Side-chain swaps in a nanobody against a RelE family toxin

The starting design was a 126-residue nanobody set against a type II toxin-antitoxin system RelE family toxin from Ferroplasma acidiphilum. All structures and outcomes here were computed, by predicting each complex and assessing its interface, and none was measured.

Target sequence: MTFEIVLTNEAENFIKKCDKDIRNRILKSIRRLEDDPEIEKPLTSILTGLWSLRIVDYRAIYQIKNNKLTVVVIKIGHRKNVY

Starting binder: EVQLVESGGGLVQAGDSLRLSCTASGRDSNPSTMAWFRQAPGKEREFVSVINRLLGITDYADSVRGRFSISADSAKNTVYLQMNSLKPEDTAVYYCAVLGFRLRPRSLAVDEVNHWGQGTQVTVSS

Modelled complex:
Amino acid sequence: MTFEIVLTNEAENFIKKCDKDIRNRILKSIRRLEDDPEIEKPLTSILTGLWSLRIVDYRAIYQIKNNKLTVVVIKIGHRKNVY
Amino acid sequence: EVQLVESGGGLVQAGDSLRLSCTASGRDSNPSTMAWFRQAPGKEREFVSVINRLLGITDYADSVRGRFSISADSAKNTVYLQMNSLKPEDTAVYYCAVLGFRLRPRSLAVDEVNHWGQGTQVTVSS
């Protein structure tokens, strides 16, 4: 079962501003969600319904739309200020 | 808001080539995922080709695969459609389109389009 990956404008803008090596690393990690969107643990409390993918110094916050087989990457940022 | 301007349409004979251009402009937008659609008289608008300009990933409708080629010029914010071996059934208004970022762009439905251009007419005579 393969999920489609879609980025919000905010997430797209972040990767556009990254240098090529960082962008490729981030996208390589995000591609893992195509086959296993639950590879990480879900977020809890006020962030319930969201997930966080760990990418070295970066984090990608995403939602899983199971009924549409889609992962929506909402935000990407440095791990210390992404939440 | 993004503005899309198509150009390069015209009247050609079967077997000819034609190159369409689409230039995106606007105060707040630099879309990565852009596409071409077409609409023949009396038919529904249909997908032709898509590109993610940031990743260089493309896809095509089966009816044009191997004959049409989509490309981009990052310096000019322009997407091209090279149409080779044109057939009368390629006669249509060709529309440039902008979509949300897709990691692996594929054949797309009309309702996935965020912005349309005005269209450019391509007519292929026998």

Residues are numbered sequentially along each chain, without an antibody numbering scheme. The binder's CDR3 loop lay along a target strand, with the backbones of Phe101 and Leu103 hydrogen-bonded to target Leu7 and Ile5. Beside them, binder Arg102 and Arg104 formed salt bridges to target Glu4 and Glu34. In CDR1, Asn30 and Ser32 hydrogen-bonded to Lys16 and Glu12 on a target helix, while Leu54 of CDR2 rested against target Ile15 and Arg23. Each step was compared with the working design, the best one so far.

Step 1. Methionine in place of binder Arg104, in CDR3, took predicted binding down from the starting level. The arginine had lain against target Arg31 and Glu34, forming a salt bridge with the glutamate, whereas methionine only grazed them. Losing that bridge probably cost more than was gained by separating two positive charges. Arg104 stayed.

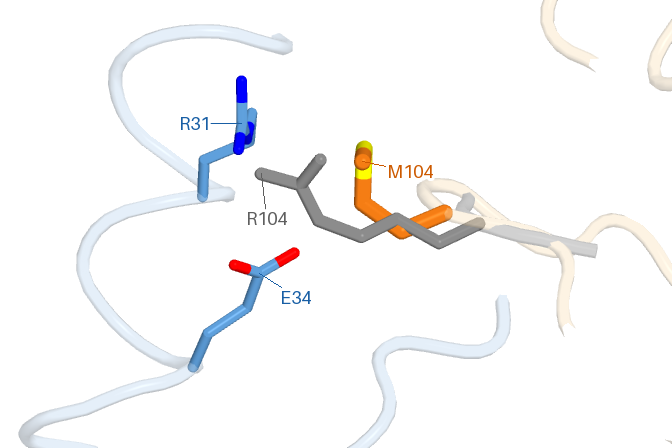
Methionine in place of binder Arg104 near target Arg31 and Glu34, with the old side chain gray, the new one orange and target residues blue. Dashes in these pictures mark polar contacts in a single prediction; the text goes by what most predictions agree on, which may be fewer bonds.

Step 2. With isoleucine in place of Phe101 and histidine in place of Arg106, both in CDR3, the binder was predicted to bind far less tightly. No reliable pose emerged. Phe101 had nestled against target Leu7, Glu12 and Ile15, while Arg106 had no lasting target contact. That makes position 101 the likelier culprit, but the swaps were not tested separately. Both were dropped.

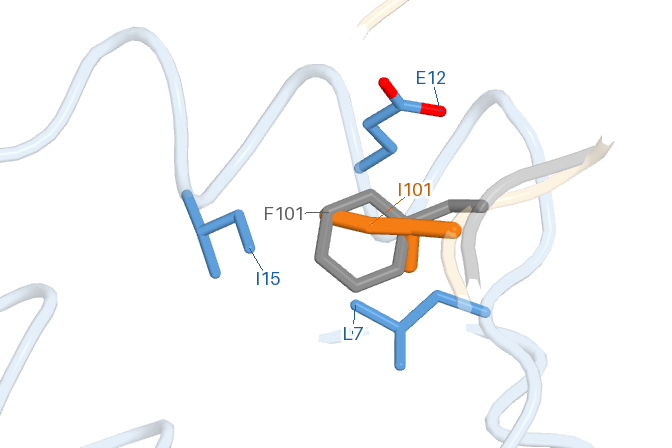
Isoleucine in place of binder Phe101, with target Leu7, Glu12 and Ile15.

Step 3. Binding-wise, the variant with leucine in place of CDR3's Arg102 was predicted to be about unchanged. The salt bridge to target Glu4 gave way to light contact with Glu4 and Val6, and the backbone bonds to target Leu7 and Ile5 also disappeared. The contacts do not explain why these losses cost so little. Arg102 was retained.

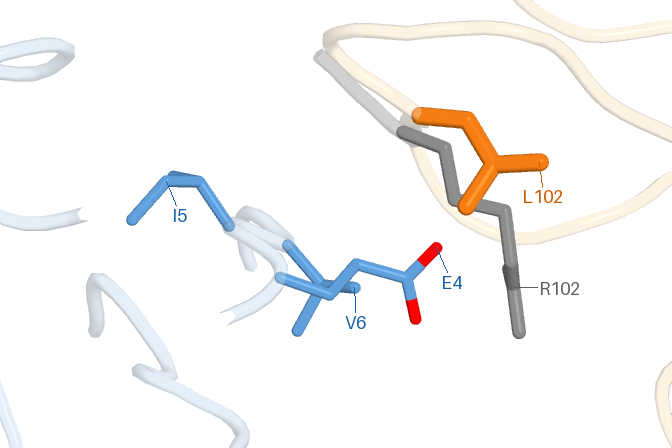
Leucine in place of binder Arg102, with target Glu4, Ile5 and Val6.

Step 4. Valine in place of binder Leu55, in CDR2, moved predicted binding up. Leucine had only brushed target Leu27, and valine brushed both Leu27 and Arg31, while binder Phe101 lost its packing against target Ile15. A shorter side chain may have fitted this edge better, but the contacts offer no clear reason. Val55 entered the working design.

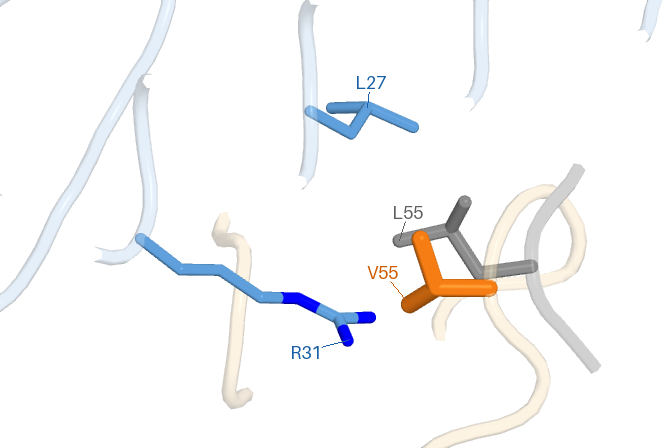
Valine in place of binder Leu55, with target Leu27 and Arg31.

Step 5. With serine in place of Pro31, in CDR1, the binder was expected to bind about as tightly as before. Both side chains only skimmed target Glu12 and Lys16, although binder Phe101 regained contact with target Ile15. Serine was perhaps too short to use its hydroxyl here. The swap was not kept.

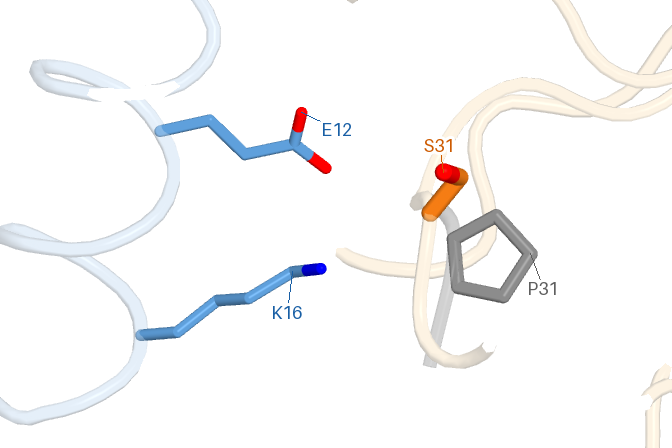
Serine in place of binder Pro31, with target Glu12 and Lys16.

Step 6. Predicted binding was greatly impaired in the variant with phenylalanine in place of CDR3's Leu103. Leucine had packed against target Ile5, Arg31 and Glu34. The ring kept the backbone bond to Ile5 and traded Glu34 for Leu27. In CDR2, Val55 gained packing with target Leu27 and Leu54 lost it with target Arg23. The bulkier ring may have shifted the loops, though these changes hardly account for so large a drop. Leu103 stayed.

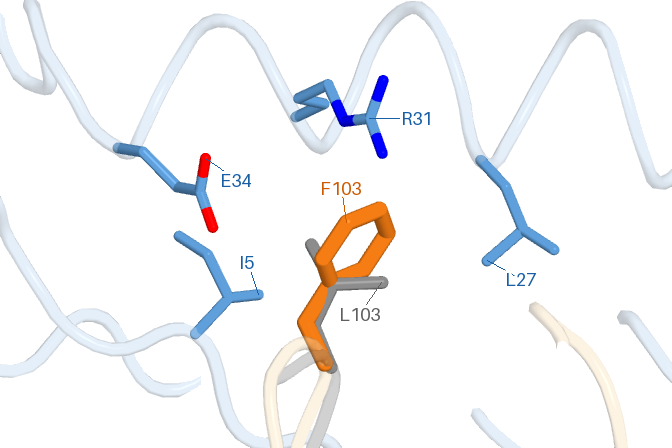
Phenylalanine in place of binder Leu103, with target Ile5, Leu27, Arg31 and Glu34.

Step 7. Arginine in place of binder Pro31 raised predicted binding above that of the working design. Where proline had made only glancing contact, arginine hydrogen-bonded to target Asn9 and Asn13 and formed a salt bridge with Glu12. Binder Asn30 also gained a hydrogen bond to target Lys16, and Phe101 again met target Ile15. The long, charged side chain seemed to suit this polar helix face despite the like charge of Lys16. Binder Arg31 was carried forward.

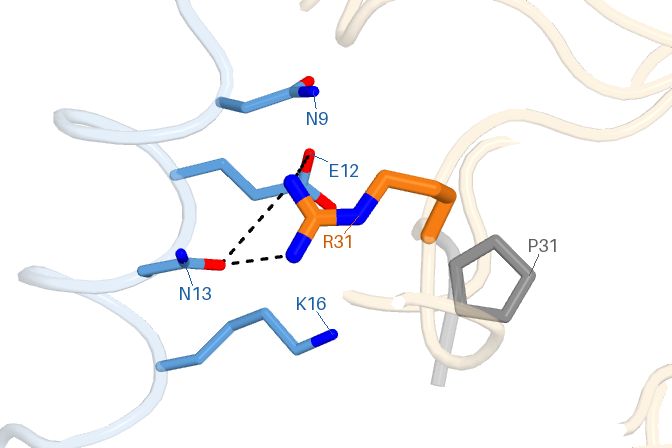
Arginine in place of binder Pro31, with target Asn9, Glu12, Asn13 and Lys16.

Step 8. With serine in place of Asn30 in CDR1 and arginine in place of Leu54 in CDR2, the binder was predicted to bind much less tightly. Serine still hydrogen-bonded to target Lys16 but lost the backbone bond. Leucine had packed against target Ile15, Lys16 and Arg23, whereas arginine kept only Arg23, setting two positive charges together. Repulsion and lost packing are plausible causes, but neither swap was isolated. Both were discarded.

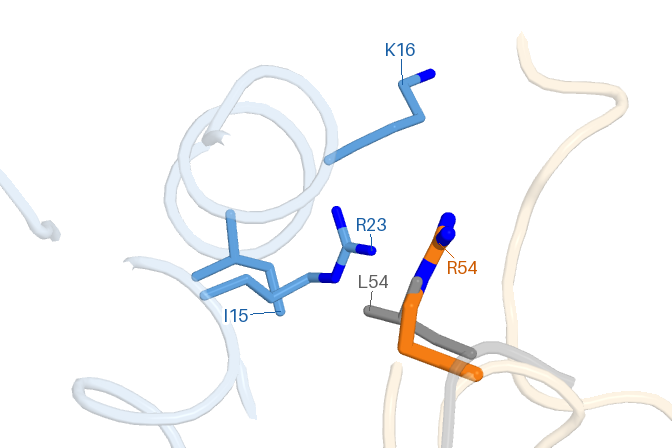
Arginine in place of binder Leu54, with target Ile15, Lys16 and Arg23.

Step 9. The CDR3 variant with leucine in place of Gly100 and methionine in place of Phe101 was improved in predicted binding. Glycine had made no consistent contact, while leucine lay against target Val6 and Thr8. Methionine kept the backbone bond to target Leu7 and the packing with Leu7 and Glu12, but gave up Ile15. Binder Arg102 gained contact with target Val6, and Asn30 lost its extra bond to target Lys16. Covering more of the strand may have helped, though the gain belonged to the pair. Both swaps joined the working design.

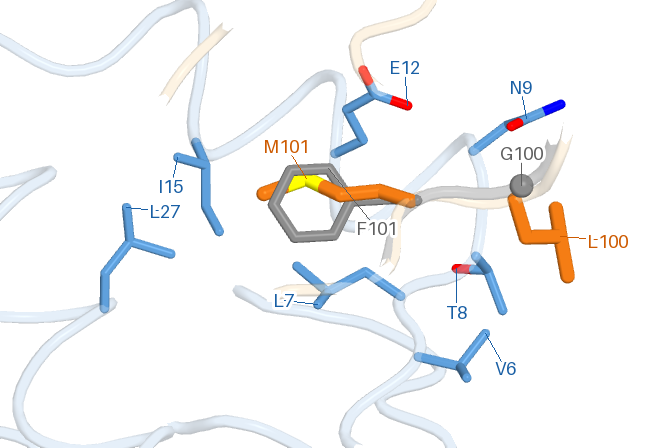
Leucine in place of binder Gly100 and methionine in place of Phe101, with target Val6, Leu7, Thr8, Asn9, Glu12, Ile15 and Leu27.

Step 10. Proline in place of binder Arg31 brought predicted binding down. The hydrogen bonds to target Asn9 and Asn13 and the salt bridge to Glu12 vanished, leaving faint contact with Glu12 and Lys16. This mirrored step 7 and suggested that the arginine still mattered after CDR3 had changed. The arginine remained.

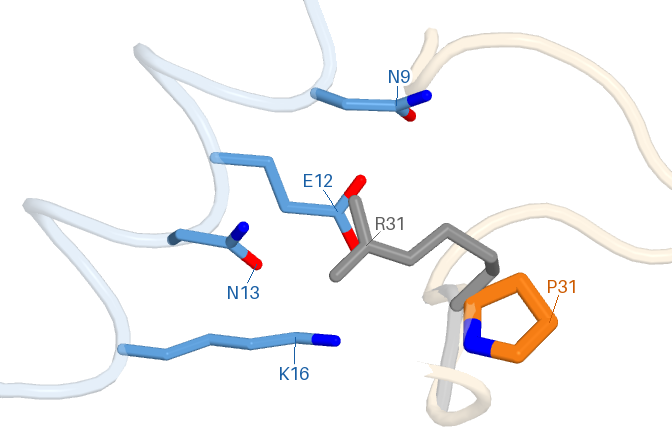
Proline in place of binder Arg31, with target Asn9, Glu12, Asn13 and Lys16.

Step 11. With aspartate in place of Leu103 and tyrosine in place of Arg104, the binder was expected to bind far less tightly. Its pose could not be predicted with confidence. Leucine had sat against target Ile5, Leu27 and Arg31, a largely greasy spot where a carboxylate would probably be costly to bury. The arginine that bridged to target Glu34 was gone too, so either swap could have contributed. Neither was kept.

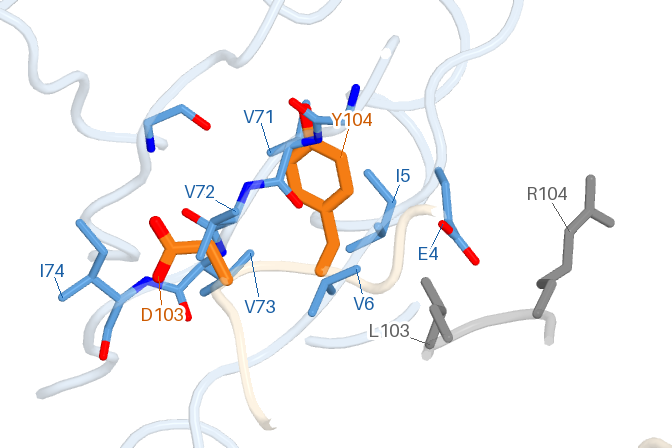
Aspartate in place of binder Leu103 and tyrosine in place of Arg104, laid onto the working design's pose, with target residues including Glu4, Ile5 and Val6.

Step 12. As for binding, the variant with phenylalanine in place of binder Leu100 was predicted to be essentially unchanged. The ring settled against target Asn9 instead of Val6 and Thr8, so one patch of contact apparently made up for another. The working design kept Leu100.

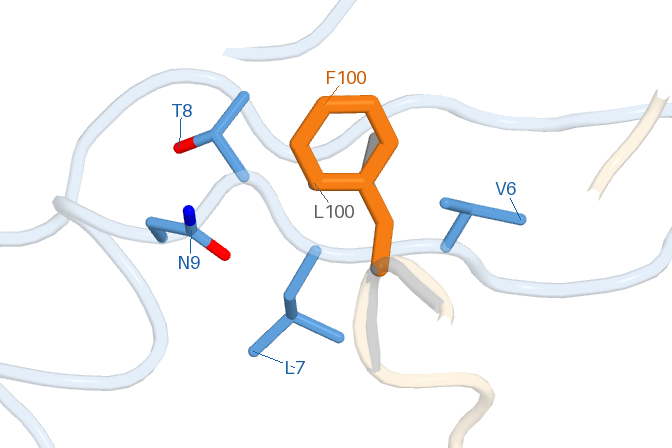
Phenylalanine in place of binder Leu100, with target Val6, Leu7, Thr8 and Asn9.

Step 13. Leucine in place of binder Val55, together with glycine in place of Leu100, lowered predicted binding. Leu55 pressed against target Leu27, but Gly100 only grazed Val6 and Leu7. Binder Leu103 lost its backbone bond to target Ile5, although it gained packing with Leu7, as Arg104 did with target Glu34. The drop agreed with steps 4 and 9 without showing which reversal mattered more. Val55 and Leu100 stayed.

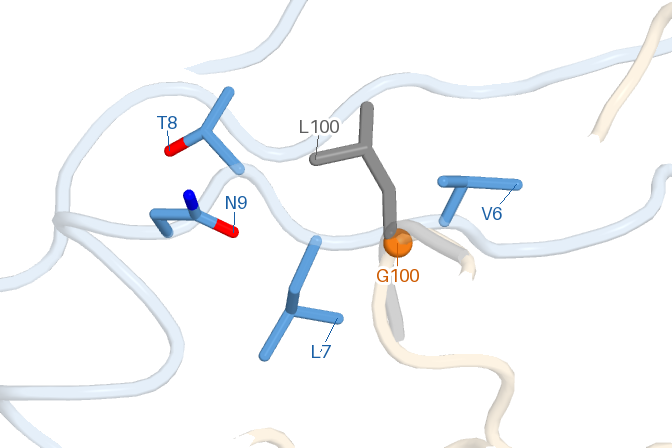
Glycine in place of binder Leu100, with target Val6, Leu7, Thr8 and Asn9.

Step 14. With phenylalanine in place of Met101 and glutamine in place of Glu112, both in CDR3, the binder was predicted to bind about as tightly. The ring preserved methionine's contacts and added target Ile15 and Leu27, while glutamine removed a negative charge from beside target Glu4. Unless the effects cancelled, position 101 accepted either side chain, hinting that Leu100 drove the gain in step 9. Neither swap was adopted.

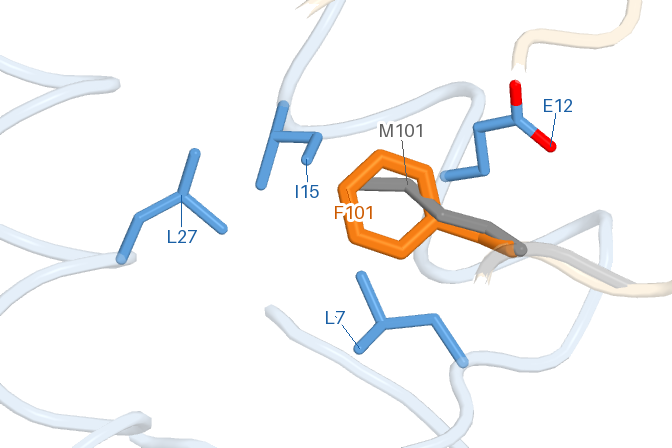
Phenylalanine in place of binder Met101, with target Leu7, Glu12, Ile15 and Leu27.

Step 15. Predicted binding was impaired in the variant with phenylalanine in place of binder Arg31. The ring made only marginal contact with target Asn9, Glu12 and Lys16, and could supply neither the hydrogen bonds nor the salt bridge. Together with serine and proline, this suggested that the site rewarded reach combined with polar chemistry, rather than bulk alone. The arginine was retained.

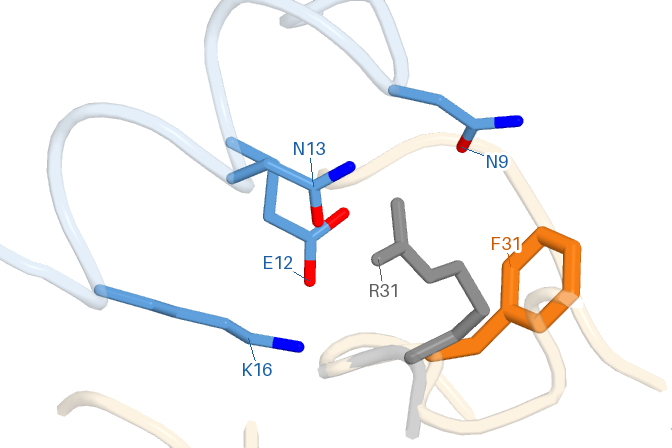
Phenylalanine in place of binder Arg31, with target Asn9, Glu12, Asn13 and Lys16.

Step 16. Methionine in place of binder Leu100, along with tyrosine in place of Arg104, sent predicted binding down. Methionine covered target Val6 and Thr8 as leucine had. Tyrosine packed against and hydrogen-bonded to target Arg31, but the salt bridge to Glu34 was lost. Given step 1, that loss was the likelier cause, though the swaps came together. Both were set aside.

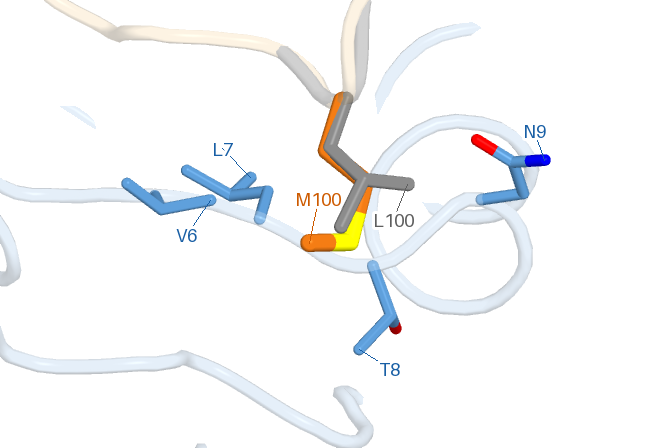
Methionine in place of binder Leu100, with target Val6, Leu7, Thr8 and Asn9.

Step 17. With aspartate in place of CDR1's Asn30, the binder was expected to hold the target about as tightly. The backbone bond to target Lys16 persisted, and a salt bridge to the same lysine appeared. A charge pair exposed to water often adds little, which may have been the case here. Asn30 stayed.

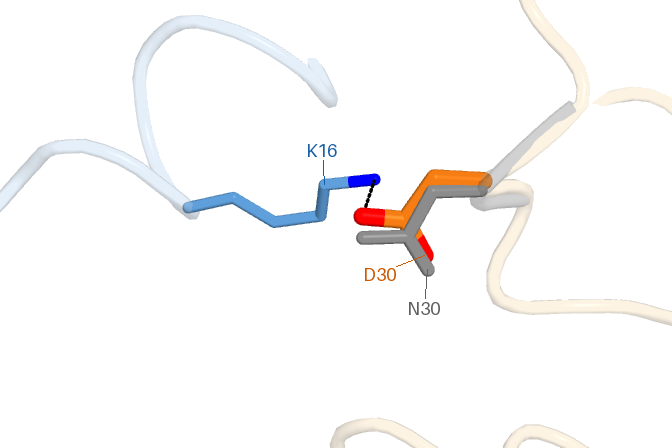
Aspartate in place of binder Asn30, with target Lys16.

Step 18. Binding-wise, the variant with tryptophan in place of binder Arg104 was predicted to be impaired. Tryptophan lay against target Arg31 and Glu34 and even hydrogen-bonded to the glutamate. As with methionine and tyrosine, however, a neutral side chain apparently could not stand in for the salt bridge. The swap was dropped.

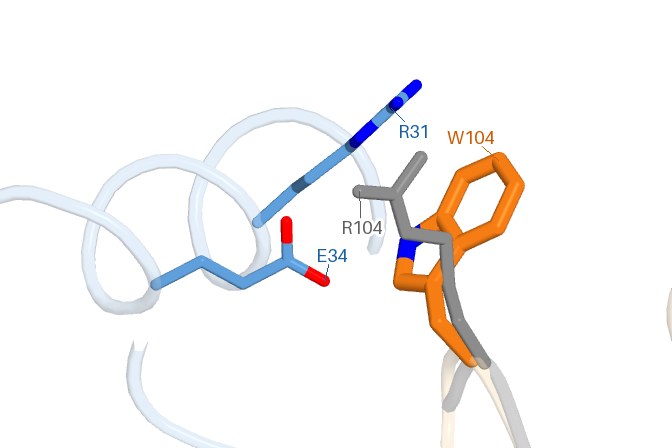
Tryptophan in place of binder Arg104, with target Arg31 and Glu34.

The best design overall was the one reached in step 9, with arginine in place of Pro31, valine in place of Leu55, leucine in place of Gly100 and methionine in place of Phe101. It was predicted to bind far better than the start, with a confidently modelled interface.

Final binder: EVQLVESGGGLVQAGDSLRLSCTASGRDSNRSTMAWFRQAPGKEREFVSVINRLVGITDYADSVRGRFSISADSAKNTVYLQMNSLKPEDTAVYYCAVLLMRLRPRSLAVDEVNHWGQGTQVTVSS

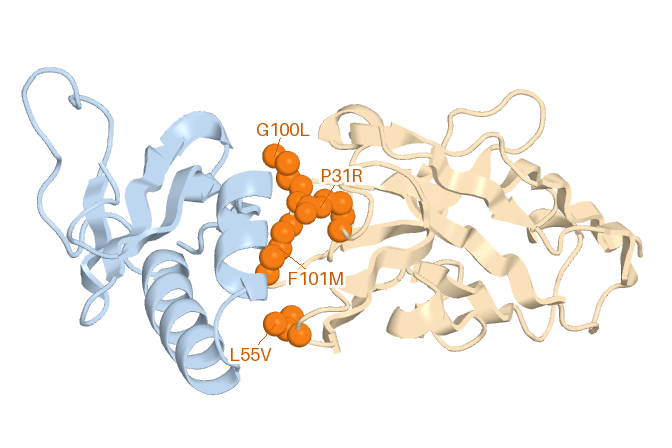
The whole final complex, with the target pale blue, the binder pale orange and the side chains that differ from the start as orange spheres.

Against this target, the predictions favored a CDR3 paired with the strand at Ile5 and Leu7 and lined with hydrophobic side chains. That meant leucine or phenylalanine at binder position 100, methionine or phenylalanine at 101, and leucine at 103. They also favored arginine at binder position 31, reaching target Asn9, Glu12 and Asn13, and at 104, pairing with target Glu34. Binder Ser32, never varied, held target Glu12. In CDR2, the best design had leucine at 54, against target Ile15, Lys16 and Arg23, and the smaller valine at 55. Salt bridges from binder positions 30 and 102 made little predicted difference.

The predictions disfavored phenylalanine at binder position 103, proline or phenylalanine at 31, and every neutral replacement tried at 104. Aspartate at 103, arginine at 54 and isoleucine at 101 also warrant caution, although each was seen only alongside another swap.